The starting design is a nanobody (VHH) modelled against a pentapeptide repeat-containing protein from an unclassified member of the Synechococcales. Every structure and binding outcome described here is computed, not measured.

Target: MRASHPLQERKLQERIVTFLQQYASGTRVFTRVVMRNNQPVVSGPDLQGANLSGTDLEDIVLNGANLPQTNFSWANLQGADLCETNLASGNFWHAKLGQAKLKGAKLGAAFLVGADLTGAQLAGADLSYANLKDAILNGTDLDGAILTQAVMPDGSLHD

Starting nanobody: QVKLEESGGGLVQAGGSLRLSCAASERTFRYYAMAWFRQAPGAEREFVAVIGPGRGSAYYADSVKGRFTISRDNAKVTVYLQMNNLKREDTAVYFCAVLLAGFTPGSGNPEGYWGQGTQVTVSS

Modelled complex:
């Protein structure tokens, strides 16, 4: 009899457990550049769509990773390096992103309601259609960020 | 078999403190979110606090923020709820849970393993 969870979900949970064990052991850098077909690509954790809600990932390096639709709600990502990371449609509800490096991050349609982005570096980030309602943007660098149709912290829609 | 054993409930005066504990039988549960919910008589079960997997972050219902602190001891696979400055409206059965899908906004009864509950009664 199969468990109540599909086999694919069980395998993803096993990858989550392994990832968290690596972080707990002191690993902070989870991405590297590899060559595939003579092109540099980022090799990162196979965690797209993963439920990482509430995880403590302070200072993690995930730059360039492919993590669309990943759930980081109420996670601690303070000081994280998420530059150039694909975070499209990610869930960052009440996430702690203070001082996070998000230059060039893809955050299209991300759910950032209540997120703390104090001092975060979002220069050139794509926040199109993101929901930033009640997000904290104190000292946040948004130079060159794409805010097309984003919901801003006060609930207004950005052009 | 998965067992969640709550303890620490009882009768306490308003303004007082209680500390709830919940030990889980499976060591792998240190990599799952653990939470407290409560149910007052005649009410639906409501979220109180959640702590993320491992050394995870904590998140609180607005009604208890600043008064309650959730914590965990992963070596003992135990979650705690320190309840300070208790009020009559905190009277409820408190349930410990291990959340299989984690906590997300709008989740009223998330999938997980649940304890049998411990009564907390706050008197005037």
């Amino acid at each position: 009899m199969r468990a109540s969870h599909p086999l694919q979900e069980r395998k993803l949970q096993e990858r989550i457990v392994t990832f968290l064990q690596q972080y707990a052991s002191g690993t902070r850098v989870f991405t590297r550049v590899v060559m595939r077909n003579n092109q540099p690509v980022v090799s990162g954790p196979d965690l797209q769509g993963a439920n990482l809600s509430g995880t403590d990932l302070e200072d993690i390096v995930l730059n360039g990773a492919n993590l669309p639709q990943t759930n980081f709600s109420w996670a601690n990502l303070q000081g994280a390096d998420l530059c150039e990371t694909n975070l499209a449609s990610g869930n960052f509800w009440h996430a702690k992103l203070g001082q996070a490096k998000l230059k060039g991050a893809k955050l299209g349609a991300a759910f950032l309601v209540g997120a703390d982005l104090t001092g975060a570096q979002l220069a050139g980030a794509d926040l199109s259609y993101a929901n930033l309602k009640d997000a904290i943007l104190n000292g946040t660098d948004l130079d060159g960020a794409i805010l097309t149709q984003a919901v801003m912290p006060d609930g207004s829609l950005h052009d | 078999q998965v067992k969640l054993e709550e303890s620490g409930g009882g009768l306490v005066q308003a303004g007082g403190s209680l500390r709830l504990s919940c030990a889980a039988s499976e060591r792998t549960f240190r990599y799952y979110a653990m939470a407290w919910f409560r149910q007052a008589p005649g009410a639906e079960r409501e979220f109180v606090a959640v702590i993320g997997p491992g050394r995870g972050s904590a998140y609180y219902a607005d009604s208890v923020k600043g008064r309650f602190t959730i914590s965990r001891d992963n070596a003992k696979v135990t979650v705690y709820l320190q309840m300070n400055n208790l009020k009559r409206e905190d009277t409820a059965v408190y349930f410990c849970a291990v959340l299989l899908a984690g906590f997300t906004p709008g989740s009223g009864n998330p999938e997980g393993y649940w304890g049998q509950g411990t009564q907390v009664t706050v008197s005037s």

Numbering runs sequentially along each chain and follows no antibody scheme. The nanobody's binding loops, CDR1 to CDR3, span a helical surface of the target and the loops beside it. On the helical side, binder Tyr31 lies against target Val17, Leu20 and Gln21, and binder Tyr32 meets target Gln13. Binder Pro53 bridges target Leu20 and Thr55. On the loop side, binder Val50, Ser57, Tyr59 and Phe103 gather around target Trp74, while binder Tyr59, Phe103 and Pro105 touch target Trp93. This design is the first reference, the best design so far, from which each variant is made and against which it is judged.

Round 1 makes Leu100Phe in CDR3, and predicted affinity decreases. The leucine has no consistent target contact, yet with phenylalanine the nanobody cannot be placed reliably. The contacts do not explain this, although the residue may help shape its loop.

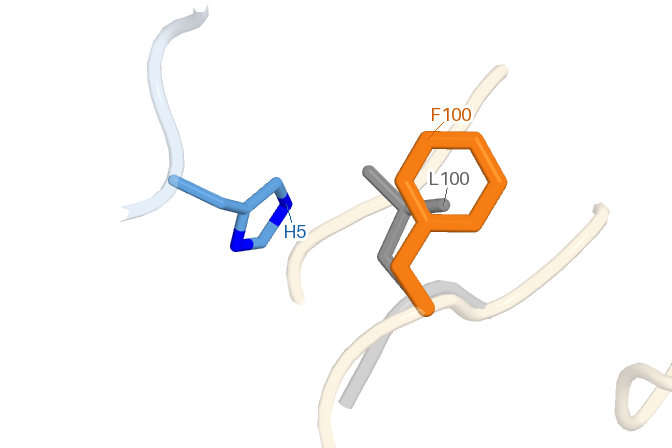
Leu100Phe overlaid on the reference pose near target His5, with the old side chain gray, the new one orange and the target blue. The close-ups each come from a single predicted structure, whose polar contacts are dashed; the text counts only contacts that most of the models share.

In round 2, Gly102Arg in CDR3 ranks worse. The glycine only grazes target Asn51 and Ser53, and the variant has no dependable binding geometry. Glycine takes little room and allows unusual backbone angles, either of which may matter here.

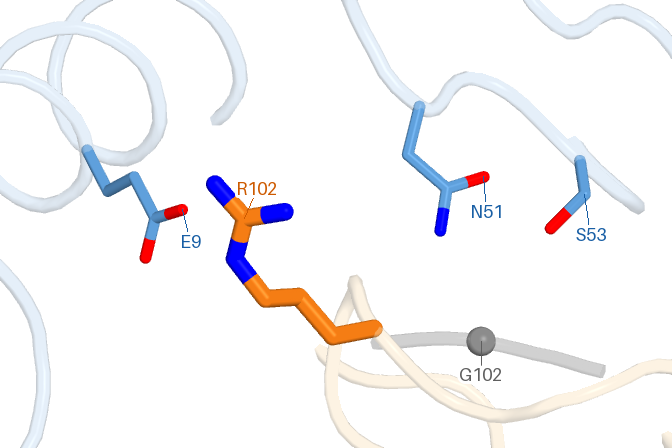
Gly102Arg overlaid on the reference pose, with target Glu9, Asn51 and Ser53.

Round 3 combines Tyr59Glu/Leu100Tyr/Phe103Trp/Pro105Phe, for a predicted loss. The changes replace CDR2 and CDR3 residues that cover target Trp74 and Trp93, and the resulting pose is uncertain. Exchanging an aromatic ring for a carboxylate beside tryptophans could be costly, but no single change can be blamed.

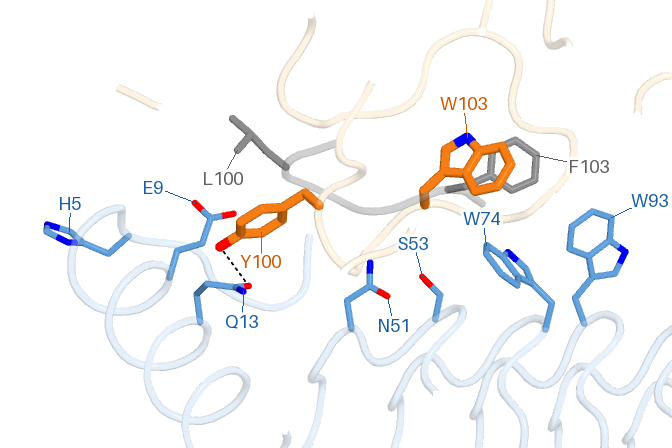
Phe103Trp and Leu100Tyr, with target residues including Asn51, Trp74 and Trp93.

Tyr32Trp, the CDR1 change of round 4, is predicted to bind more weakly. Tyrosine rests against target Gln13, whereas the tryptophan variant settles into no clear position. The larger double ring may fit poorly against the helix.

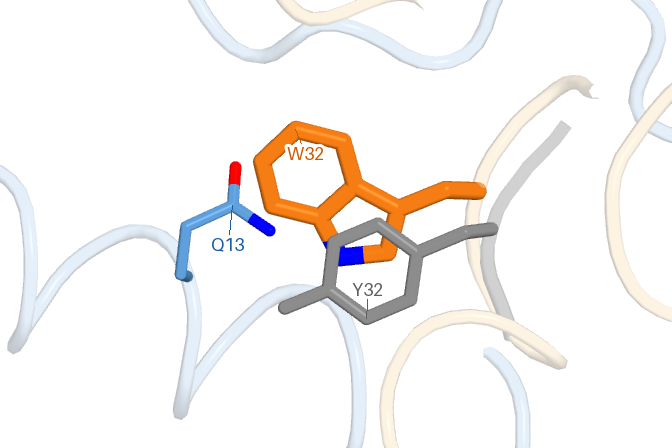
Tyr32Trp beside target Gln13.

Round 5 introduces Tyr31His/Gly102Leu/Phe103Ile/Pro105Gly and ranks worse. The original residues reach both the helix and the tryptophans of the target, and the variant's contacts cannot be assigned. A smaller ring in CDR1, a lost ring in CDR3 and altered backbone flexibility are all possible causes.

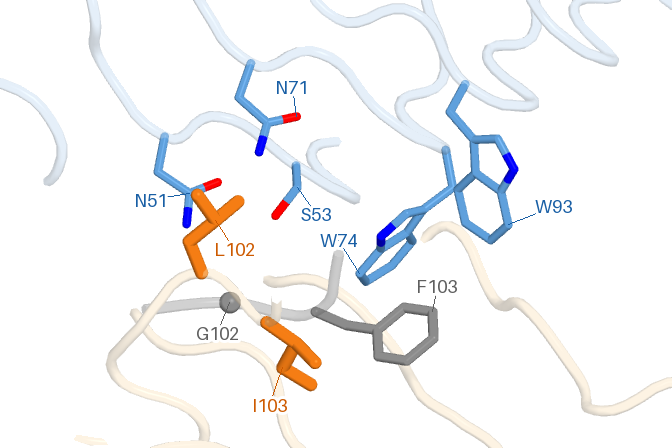
Phe103Ile and Gly102Leu overlaid on the reference pose, with target Asn51, Ser53, Asn71, Trp74 and Trp93.

With Gly52Ile in round 6, predicted affinity decreases. This CDR2 glycine lightly brushes target Gly54 and Trp74, and isoleucine leaves the complex without a trustworthy pose. There may be too little space for a branched side chain.

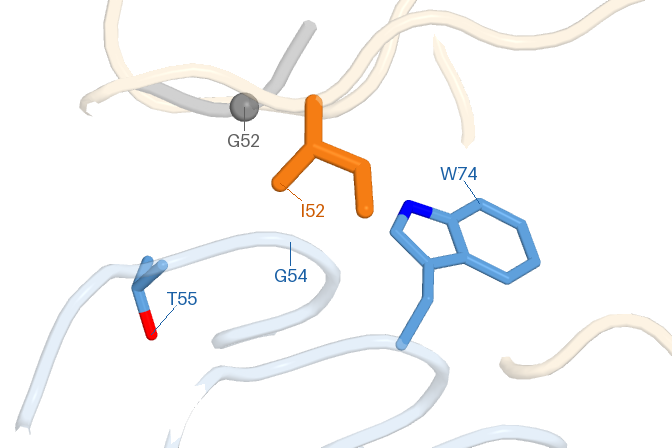
Gly52Ile near target Gly54, Thr55 and Trp74.

Round 7 makes Arg55Val in CDR2, a predicted loss. The arginine sits close to target Arg28, so removing its positive charge might seem helpful, but the valine variant cannot be placed with confidence. Arginine may contribute something that outweighs the repulsion.

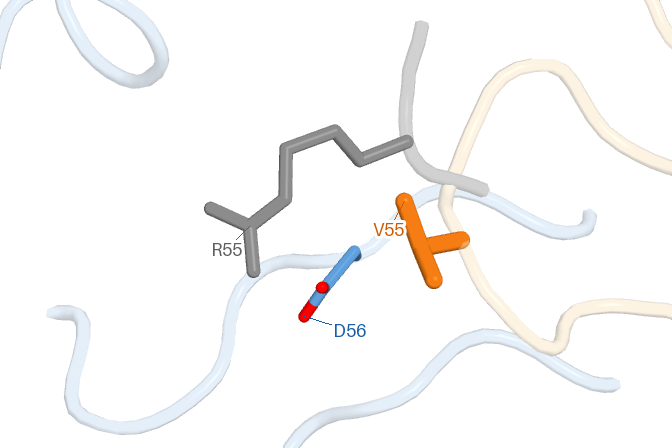
Arg55Val beside target Asp56.

In round 8, Val50Thr/Tyr59Val/Pro105Leu/Glu111Ser is predicted to bind more weakly. Binder Val50, Tyr59 and Pro105 line the target's tryptophans, while binder Glu111 scarcely reaches target Ser4. No reliable pose emerges. Poorer nonpolar cover of the tryptophans is a plausible reason, though the changes cannot be separated.

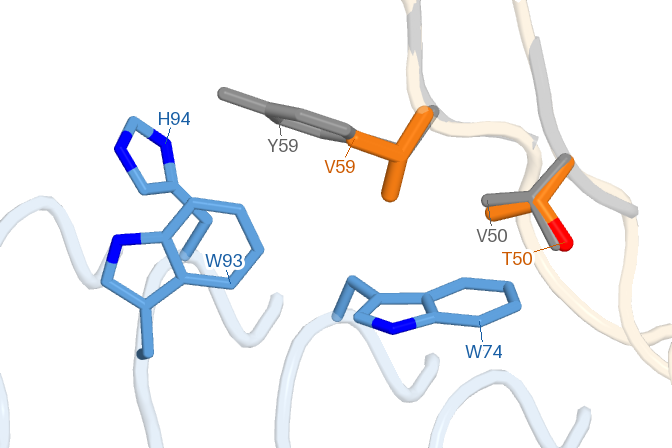
Tyr59Val and Val50Thr overlaid on the reference pose, with target Trp74, Trp93 and His94.

Round 9 makes Phe103Tyr in CDR3, and predicted affinity is about unchanged. The backbone hydrogen bond to target Trp74 survives, but the ring, now carrying a hydroxyl, no longer packs against either tryptophan. Binder Thr104 gains contact with target Trp93, and binder Ala101 loses its backbone hydrogen bond to target Asn51. These shifts may roughly cancel. The starting design remains the reference.

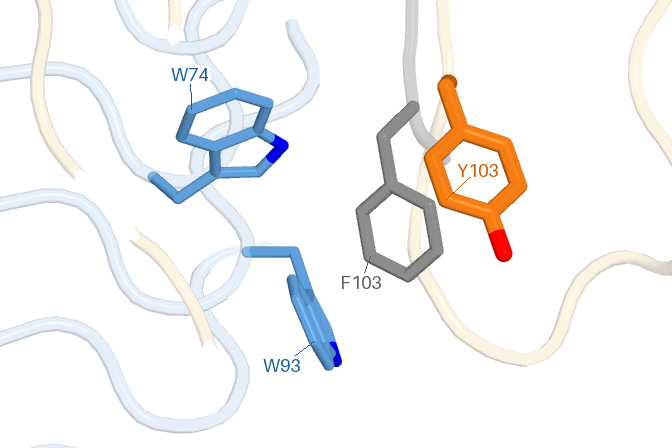
Phe103Tyr with target Trp74 and Trp93.

Ser57Val, the CDR2 change of round 10's neighbouring loop position, is not part of round 10, which makes Tyr32Ser/Ala33Val/Arg55His/Leu100Thr and ranks worse. It removes the ring against target Gln13 and the arginine near target Arg28, while binder Ala33 and Leu100 have no stable contacts to lose. With all three CDRs altered and the pose uncertain, the cause is unresolved.

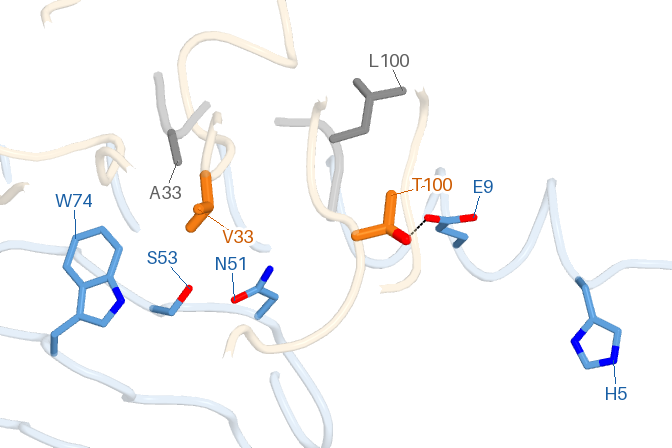
Ala33Val and Leu100Thr, with target residues including Asn51, Ser53 and Trp74.

In round 11, Ser57Val is predicted to bind more tightly. Valine keeps serine's main-chain hydrogen bond with target Gly54 and its contact with target Trp74. It adds packing against target Gly54 and Asp56 and a backbone hydrogen bond to Trp74. A compact, branched nonpolar group probably fills this space better than serine does.

Elsewhere, binder Tyr31 gains a hydrogen bond to target Gln21, binder Thr104 replaces Phe103 against target Trp93, and binder Ala101 loses its bond to target Asn51. The Ser57Val design becomes the reference.

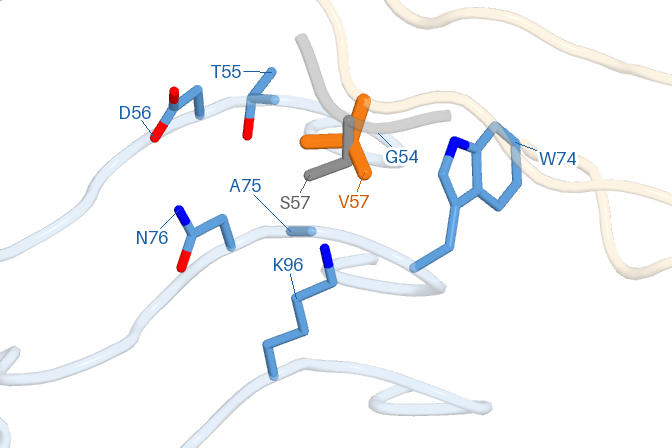
Ser57Val with target residues including Gly54, Asp56, Trp74 and Asn76.

Round 12 applies Arg30Glu/Val57Ser/Ala101Arg/Thr104Asn, and predicted affinity decreases. Binder Arg101 forms a salt bridge with target Glu9, binder Asn104 hydrogen-bonds to target Ser73, and binder position 30 has no steady contact before or after. However, the packing made by Val57 disappears, as do the bond from binder Tyr31 to target Gln21 and the packing of binder Phe103 against target Trp74. Given round 11, the return to serine probably contributes to the loss. New polar contacts do not guarantee a better design.

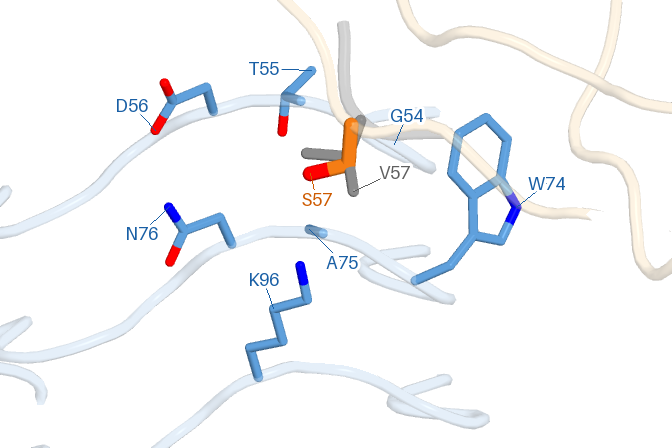
Val57Ser with target residues including Gly54, Asp56 and Trp74.

Round 13 makes Thr104Trp in CDR3, a large predicted loss. Threonine touches target Trp93, whereas tryptophan spreads over target Trp74, Asn91, Trp93 and Phe111. The broader contact does not explain the result. One possibility is that accommodating so large a ring strains the loop.

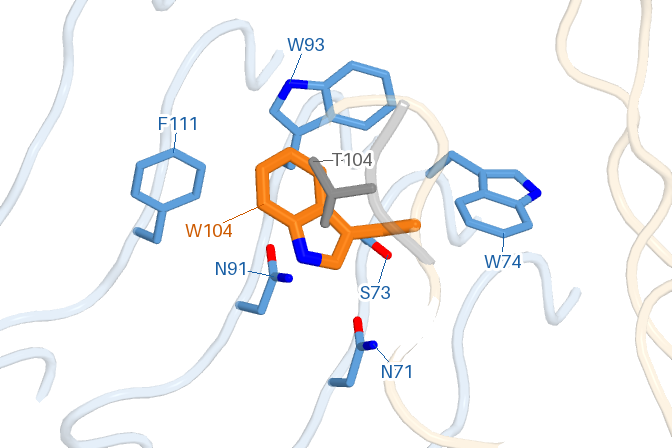
Thr104Trp with target residues including Trp74, Asn91, Trp93 and Phe111.

In round 14, Arg55Ser ranks worse. In the current reference, this CDR2 arginine forms a salt bridge with target Asp56. Serine makes no lasting contact, and the bond from binder Tyr31 to target Gln21 is lost along with the contact between binder Tyr59 and target His94. Together with round 7, this suggests that a long, positively charged side chain is useful here.

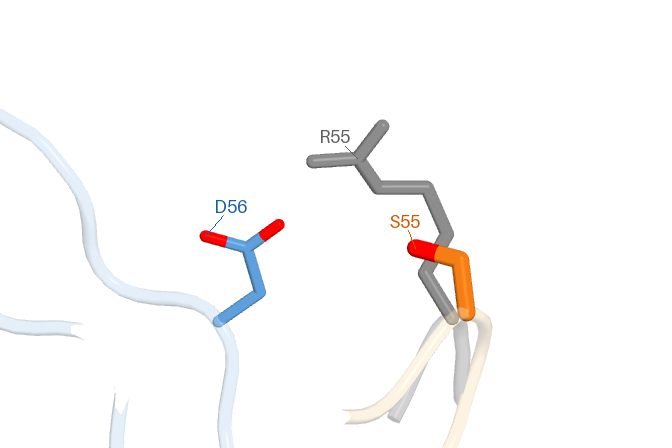
Arg55Ser beside target Asp56.

Round 15 combines Tyr32Phe/Gly54Leu/Tyr59Phe/Ala101Arg, for a large predicted gain. Both phenylalanines keep the packing of the tyrosines they replace, Phe32 against target Gln13 and Phe59 against target Trp74, Trp93 and His94, so the hydroxyls appear dispensable. In CDR2, Leu54 reaches target Leu20, where glycine had no steady contact. In CDR3, Arg101 forms a salt bridge with target Glu9, where alanine only skimmed target Asn51. Binder Val57 gives up its backbone bond to target Trp74.

The added nonpolar contact and charge pair plausibly secure the helical side, but no change is tested alone, and Arg101 also appears in the weaker-ranked variant of round 12. All four changes pass into the new reference.

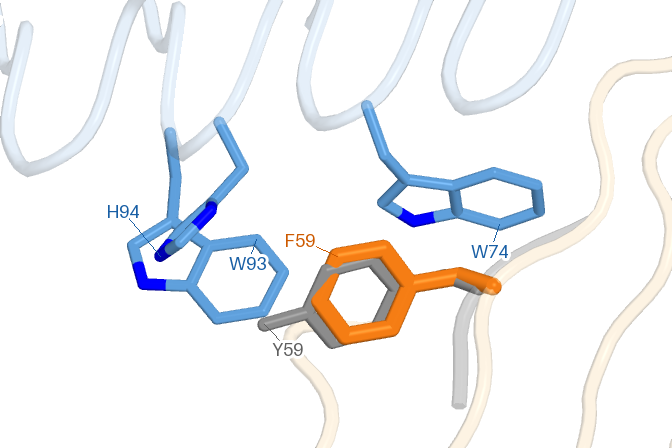
Tyr59Phe with target Trp74, Trp93 and His94.

With Tyr31Phe/Ala33Val/Val57Trp/Pro105Glu in round 16, predicted affinity decreases sharply. The variant has no credible pose, so only the old contacts offer clues. Phenylalanine lacks the hydroxyl that probably links binder Tyr31 to target Gln21. Binder Ala33, now against target Trp74, and Val57, against target Gly54, Asp56 and Asn76, both become bulkier. A charged residue replaces the proline on target Trp93. Any of these could contribute, and the reference is kept.

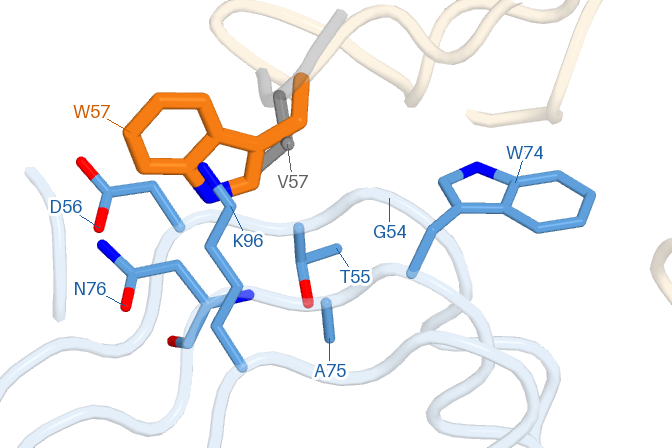
Val57Trp with target residues including Gly54, Asp56, Trp74 and Asn76.

The best design overall is that of round 15, which carries Tyr32Phe/Gly54Leu/Ser57Val/Tyr59Phe/Ala101Arg. It ranks far better than the start, and its interface is predicted with confidence.

Final nanobody: QVKLEESGGGLVQAGGSLRLSCAASERTFRYFAMAWFRQAPGAEREFVAVIGPLRGVAFYADSVKGRFTISRDNAKVTVYLQMNNLKREDTAVYFCAVLLRGFTPGSGNPEGYWGQGTQVTVSS

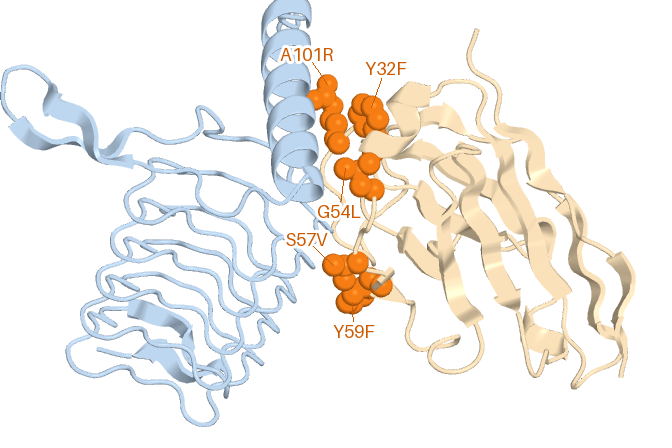
The final complex, with the target pale blue, the binder pale orange and the side chains that differ from the start as orange spheres.

The predictions favor a binder that holds both the target's helical surface and its tryptophan-bearing loops. On the helical side, the favored arrangement has binder Tyr31 against target Val17 and hydrogen-bonded to Gln21, a single aromatic ring at position 32 against target Gln13, nonpolar Pro53 and Leu54 on target Leu20, and positive Arg101 opposite target Glu9. On the loop side, it has small nonpolar Ala33 and Val50 on target Trp74, an aromatic ring at position 59 across target Trp74, Trp93 and His94, and compact Thr104 and Pro105 on target Trp93. Backbone hydrogen bonds tie binder Phe103 to target Trp74 and binder Val57 to target Gly54. That valine is the only change with a predicted gain on its own.

The predictions also favor keeping binder Gly52, Gly102, Arg55 and Leu100, even though their contacts look slight or unpromising at the start. They disfavor tryptophan at binder positions 32 and 104 and, on the weaker evidence of combined changes, replacing Pro105 or removing the ring at position 59. Against this target, a side chain's fit appears to matter more than how much surface it touches.